# Mutations in a nanobody against Marinomonas protein MED121_21795

A loop aspartate was the only acidic residue in the site addressed on UPF0102 protein MED121_21795, from an unclassified Marinomonas. The rest was a mix of hydrophobic, basic and polar side chains, many of them helical. All structures and binding effects here, however plausible, were computed rather than measured.

Target: MLKIRTFLRQLTQKKQSFNKGQLAEEAAKVFLLSQKLSMIEQNFICKLGEIDLICLDNGVIVFVEVRYRQDNSRGSAAQSIHLGKQKKVIKAAQYWLLINHKQDTPIRFDAVLFDQVIDNEHLTWLKSAF

Starting nanobody: QVKLEESGGGSVQTGGSLRLTCAASGRTDSLSVMGWFRQAPGKEREFVSGIYLIFDEPGYADSVKGRFTISRDNAKNTVDLQMNSLKPEDTAIYYCAAIDFRFLTFKLERFAYWGQGTQVTVSS

Each variant mutated the nanobody and was compared with the running best, initially the starting design. Numbering is sequential along each chain.

## Lysine 107 to threonine

Lys107, in CDR3, lay against target Asp104. With threonine, predicted binding was much weaker. No reliable pose emerged, perhaps because a short, neutral side chain offered the aspartate neither reach nor opposite charge.

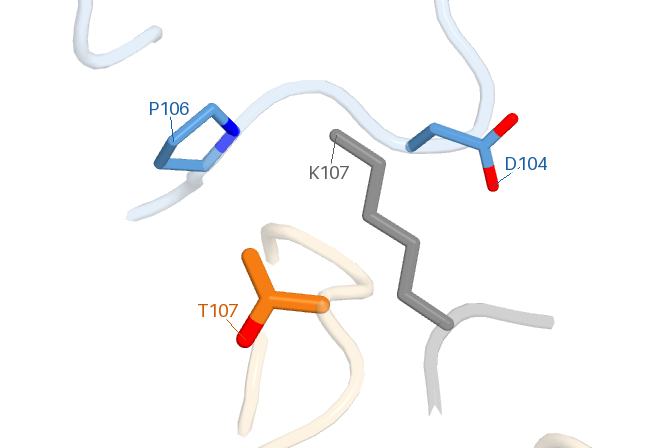
Lysine 107 (gray) to threonine (orange), overlaid on the earlier pose, with target Asp104 and Pro106 (blue). Throughout, dashed lines are the polar contacts of just the one model drawn; a bond that most other predictions lack is treated as absent in the text.

## Leucine 104 to isoleucine

Leu104, in CDR3, touched target Gln94, Leu97 and Leu98 and formed a backbone-to-backbone hydrogen bond with Asp104. Isoleucine was predicted to be harmful. The pose became uncertain; branching closer to the backbone may have suited the helix surface less well.

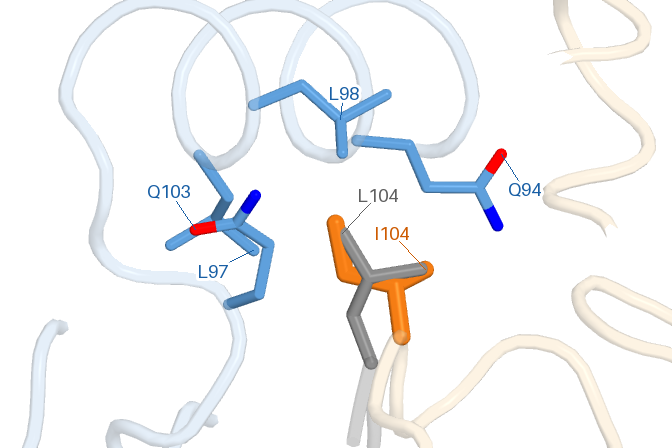
Leucine 104 to isoleucine, with target Gln94, Leu97, Leu98 and Gln103.

## Aspartate 100 to glycine

Asp100, in CDR3, had no lasting contact with the target. The glycine variant was expected to be a stronger binder and became the running best. Glycine made no steady contact either, but nanobody Arg102 gained a hydrogen bond to the backbone of target Phe130. Added flexibility or the lost charge may have let the loop adjust.

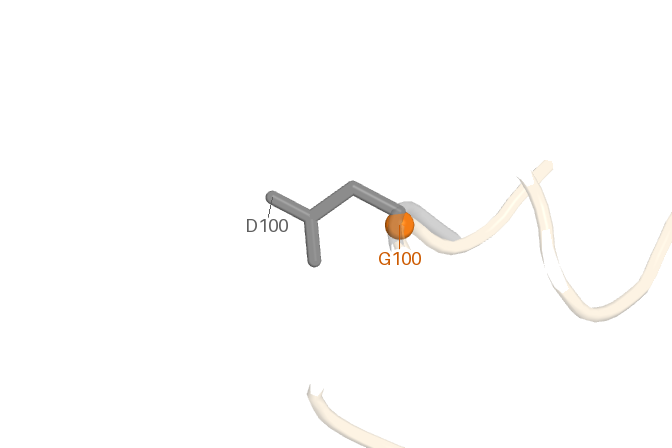
Aspartate 100 to glycine, with no target residue close enough to draw.

## Phenylalanine 101 to methionine

Phe101, in CDR3, nestled against target Ile90, Phe109 and Phe130. Methionine left predicted binding far weaker. The nanobody could not be placed reliably, suggesting that a flexible chain was a poor substitute for a ring in this hydrophobic cluster.

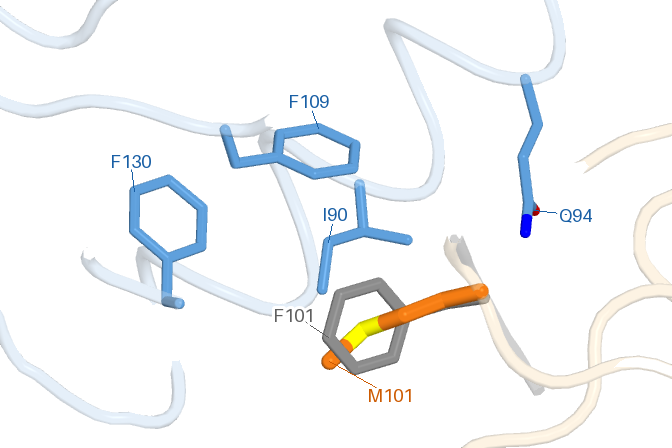
Phenylalanine 101 to methionine, with target Ile90, Gln94, Phe109 and Phe130.

## Aspartate 29 to lysine

Asp29, in CDR1, formed a salt bridge with target Lys87. Reversing its charge was predicted to be very harmful. No dependable pose remained, probably because attraction to the target lysine had turned into repulsion.

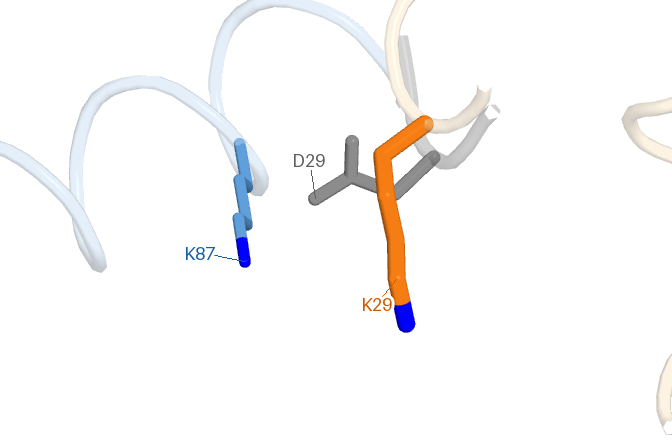
Aspartate 29 to lysine, with target Lys87.

## Phenylalanine 101 to alanine

The Phe101 ring, which met target Ile90, Phe109 and Phe130, was cut back to a methyl group. A much weaker binder was expected. The pose was unresolved, and alanine presumably left the cluster unfilled.

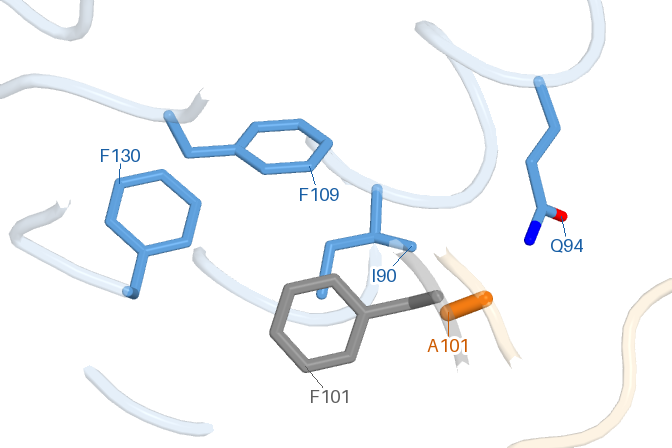
Phenylalanine 101 to alanine, with target Ile90, Gln94, Phe109 and Phe130.

## Phenylalanine 103 to leucine

Phe103, in CDR3, made no consistent target contact. Predicted binding was far weaker with leucine, and no trustworthy pose was found. Contacts did not explain this, although an aromatic ring might have supported the loop's shape.

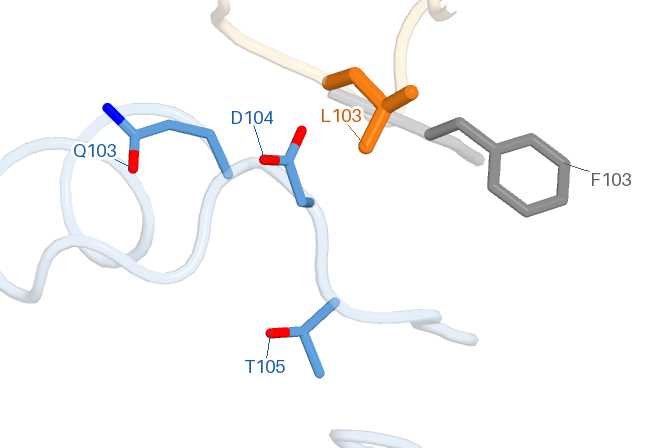
Phenylalanine 103 to leucine, with target Gln103, Asp104 and Thr105.

## Threonine 105 to serine

Nanobody Thr105, in CDR3, rested against target Asp104 and hydrogen-bonded to it. Serine was predicted to be helpful and was carried forward with Gly100. Both interactions persisted, so the contacts left the gain unexplained; the hydroxyl seemed sufficient without the methyl group.

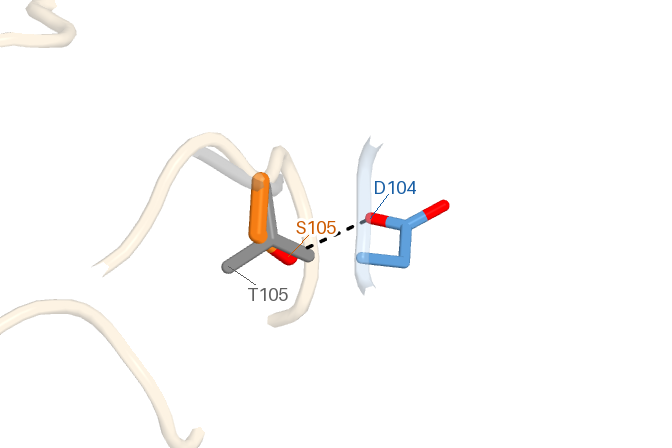
Threonine 105 to serine, with target Asp104.

## Tyrosine 52 to arginine

Tyr52, in CDR2, leaned on target Leu98 and Gln103. The arginine variant was expected to be a far weaker binder. Arginine kept only Gln103, and nanobody Leu104 lost its backbone bond to Asp104. New CDR3 contacts with target Gln103 and Pro106 evidently did not compensate. A charged group probably covered Leu98 less well than a ring.

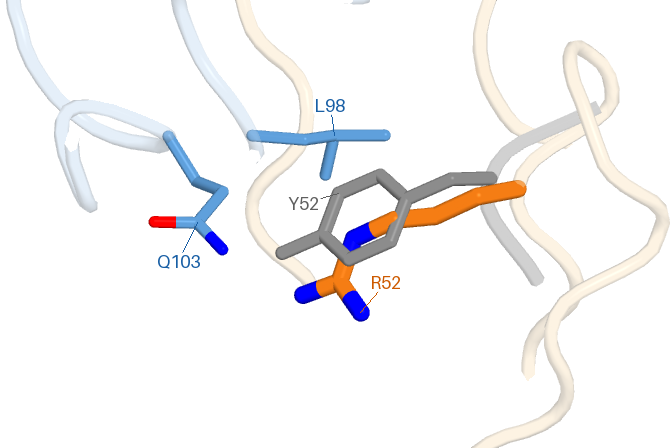
Tyrosine 52 to arginine, with target Leu98 and Gln103.

## Phenylalanine 101 to methionine

This mutation was repeated with Ser105 present, Phe101 still touching target Ile90, Phe109 and Phe130. Predicted binding was again much weaker. Methionine retained Ile90 and made a backbone hydrogen bond to Gln94, but lost both target phenylalanines, pointing to the value of ring-to-ring packing.

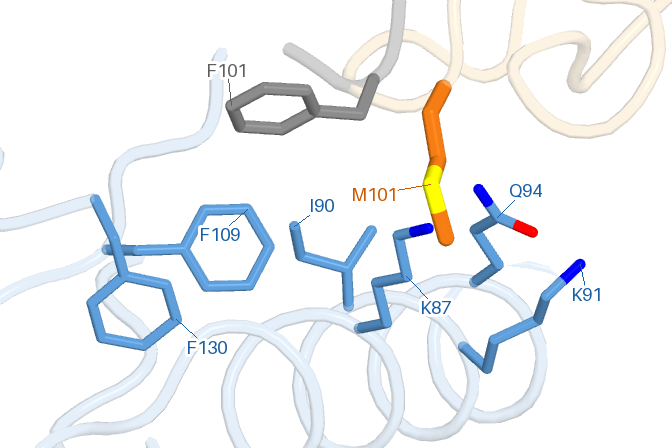
Phenylalanine 101 to methionine, with target Lys87, Ile90, Lys91, Gln94, Phe109 and Phe130.

## Phenylalanine 103 to tryptophan

In the running best, Phe103 only grazed target Ile107. Tryptophan was predicted to be harmless but offered no clear gain, and was not kept. It lay along target Asp104, Thr105 and Pro106, while nanobody Lys107 and Arg110 formed salt bridges with Asp104 and Leu104 traded Gln94 for Gln103. Given the leucine result, aromatic character may have mattered more than added contacts.

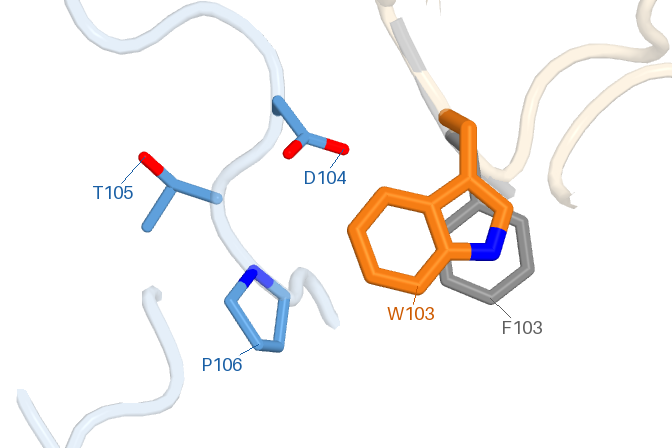
Phenylalanine 103 to tryptophan, with target Asp104, Thr105 and Pro106.

## Arginine 102 to lysine

Arg102, in CDR3, hydrogen-bonded to the backbone of target Phe130. Lysine gave weaker predicted binding. It merely brushed Ile107 and Phe130, suggesting that the bond needed arginine's reach and guanidinium group as well as a positive charge.

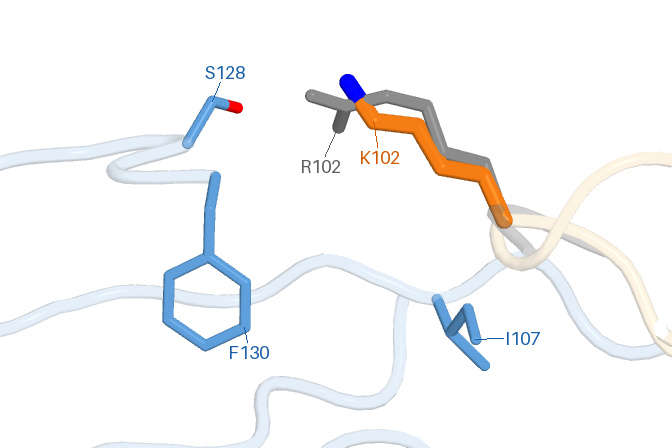
Arginine 102 to lysine, with target Ile107, Ser128 and Phe130.

## Phenylalanine 55 to leucine

Phe55, in CDR2, sat against target Leu48 and Tyr95. With leucine, predicted binding was stronger, and the mutation joined Gly100 and Ser105 in the running best. Leu55 kept Tyr95 and exchanged Leu48 for Leu98. Elsewhere, nanobody Glu57 reached Leu98, Asp29 gained a backbone hydrogen bond to Lys91, and Leu104 swapped Gln94 for Gln103. The smaller side chain may have let CDR2 settle onto the helix.

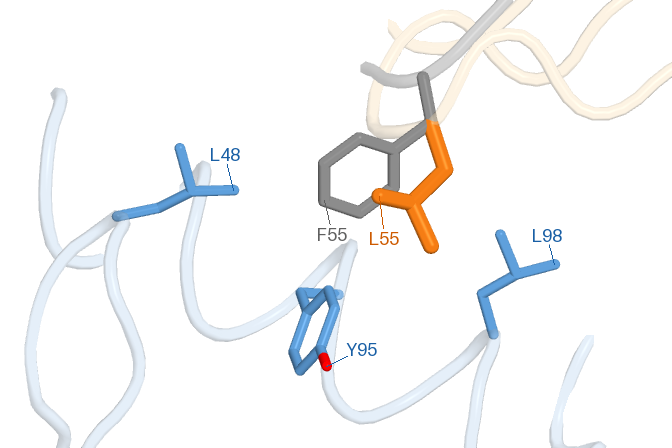
Phenylalanine 55 to leucine, with target Leu48, Tyr95 and Leu98.

## Phenylalanine 106 to leucine

Phe106, in CDR3, had only slight contact with target Asp104. The mutation was predicted to be highly harmful. Leucine kept that slight contact, but nanobody Asp29 lost its bond to Lys91, Ile54 left Tyr95 and Glu57 left Leu98. Losses in CDR1 and CDR2 suggested that the ring helped organize the loops.

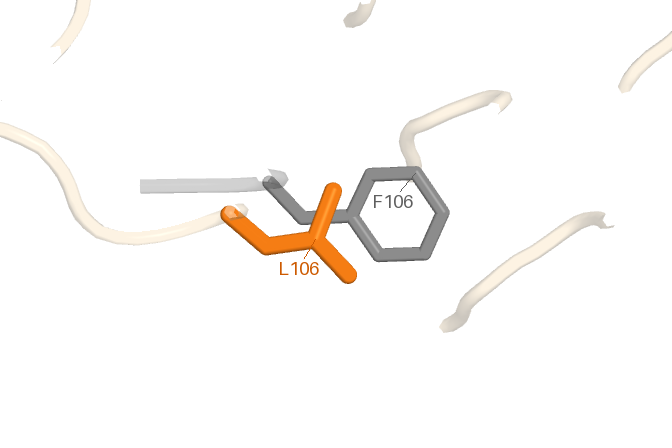
Phenylalanine 106 to leucine, with no target residue near enough to draw.

## Leucine 31 to alanine

Leu31, in CDR1, skimmed target Lys91 and Gln94. The alanine variant was expected to be a weaker binder. The same faint contacts remained, so they gave no explanation; leucine's bulk may have braced the loop.

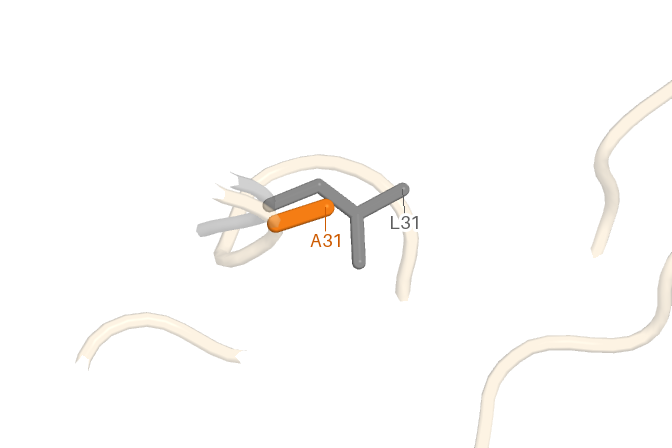
Leucine 31 to alanine, with no target residue close enough to show.

## Phenylalanine 101 to methionine

With Leu55 now present, methionine again replaced the ring that met target Ile90, Phe109 and Phe130. The prediction was for much weaker binding. Only Ile90 stayed in contact, reinforcing the inference that the target phenylalanines favored an aromatic partner.

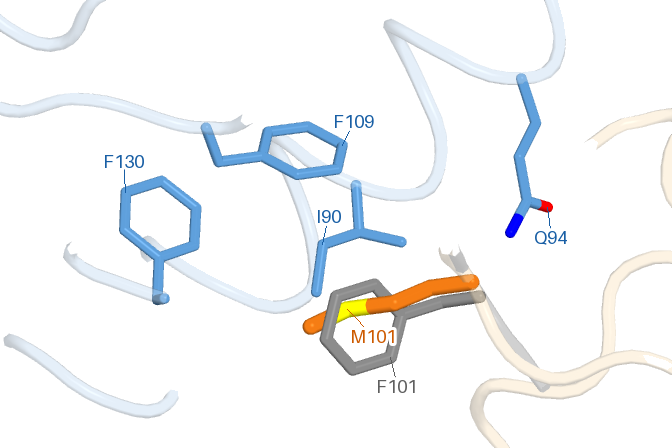
Phenylalanine 101 to methionine, with target Ile90, Gln94, Phe109 and Phe130.

## Tyrosine 52 to arginine

Tyr52, still against target Leu98 and Gln103, was also replaced in the Leu55 background. Arginine was predicted to be severely harmful. It hardly reached either residue, and nanobody Glu57 lost Leu98, although Arg102 gained Ile107 and Phe103 gained Asp104. Leu104 again lost its backbone bond to Asp104, suggesting that tyrosine helped seat CDR3.

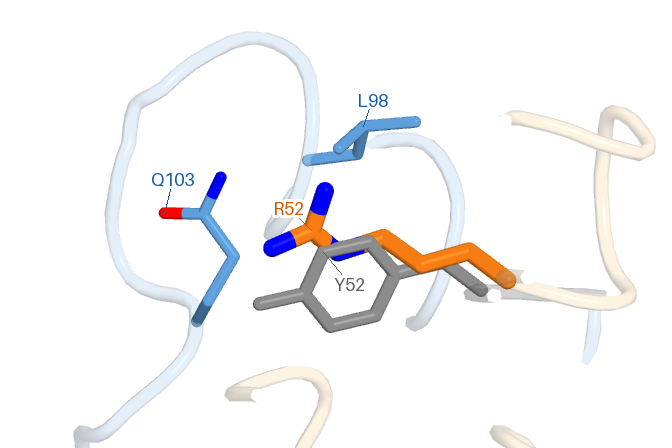
Tyrosine 52 to arginine, with target Leu98 and Gln103.

## Glutamate 57 to isoleucine

Glu57, in CDR2, lay against target Leu98. Predicted binding became far weaker with isoleucine. Despite being hydrophobic, it only grazed Leu98. Nanobody Leu104 regained Gln94, but Asp29 lost its bonds to Lys87 and Lys91, and Tyr52 lost Gln103. The branched side chain may have shifted the whole pose.

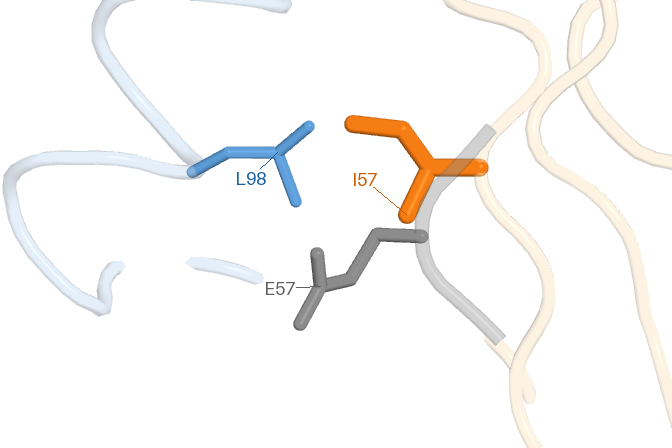
Glutamate 57 to isoleucine, with target Leu98.

## The resulting design

The overall best combined aspartate 100 to glycine, threonine 105 to serine and phenylalanine 55 to leucine. It was expected to be a much stronger binder than the starting nanobody, and its interface was modelled with confidence.

Final nanobody: QVKLEESGGGSVQTGGSLRLTCAASGRTDSLSVMGWFRQAPGKEREFVSGIYLILDEPGYADSVKGRFTISRDNAKNTVDLQMNSLKPEDTAIYYCAAIGFRFLSFKLERFAYWGQGTQVTVSS

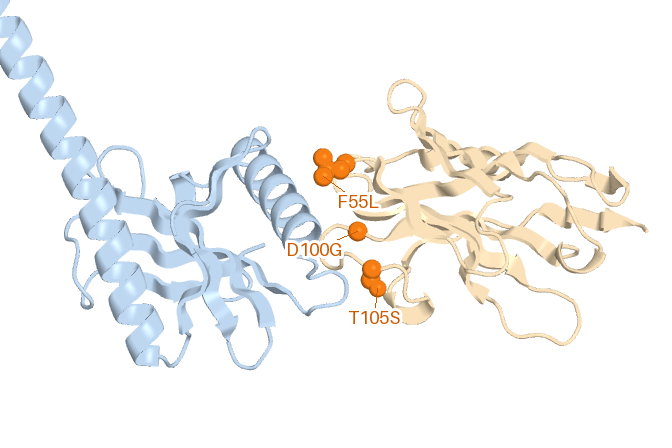
The final complex, with the target pale blue, the nanobody pale orange and the mutated side chains as orange spheres.

## What the target favored

The predictions favored phenylalanine at nanobody position 101 for the cluster of target Ile90, Phe109 and Phe130, with Arg102 bonding to the Phe130 backbone. The helical face around target Tyr95, Leu97 and Leu98 was best covered by nanobody Tyr52, Ile54, Leu55, Glu57 and Leu104, although Ile54 was never varied. Target Lys87 favored an acidic partner at position 29. Target Asp104 was best served by the backbone of nanobody Leu104, a small hydroxyl side chain at 105 and lysine at 107.

Nanobody positions with little target contact also mattered: the predictions preferred glycine at 100, leucine at 31 and aromatic rings at 103 and 106. They argued against removing the rings at 52, 101, 103 or 106, reversing the charge at 29 or shortening Lys107 to threonine. Isoleucine at 57 or 104 and lysine at 102 were also disfavored, so neither added hydrophobicity nor close chemical similarity made a mutation safe.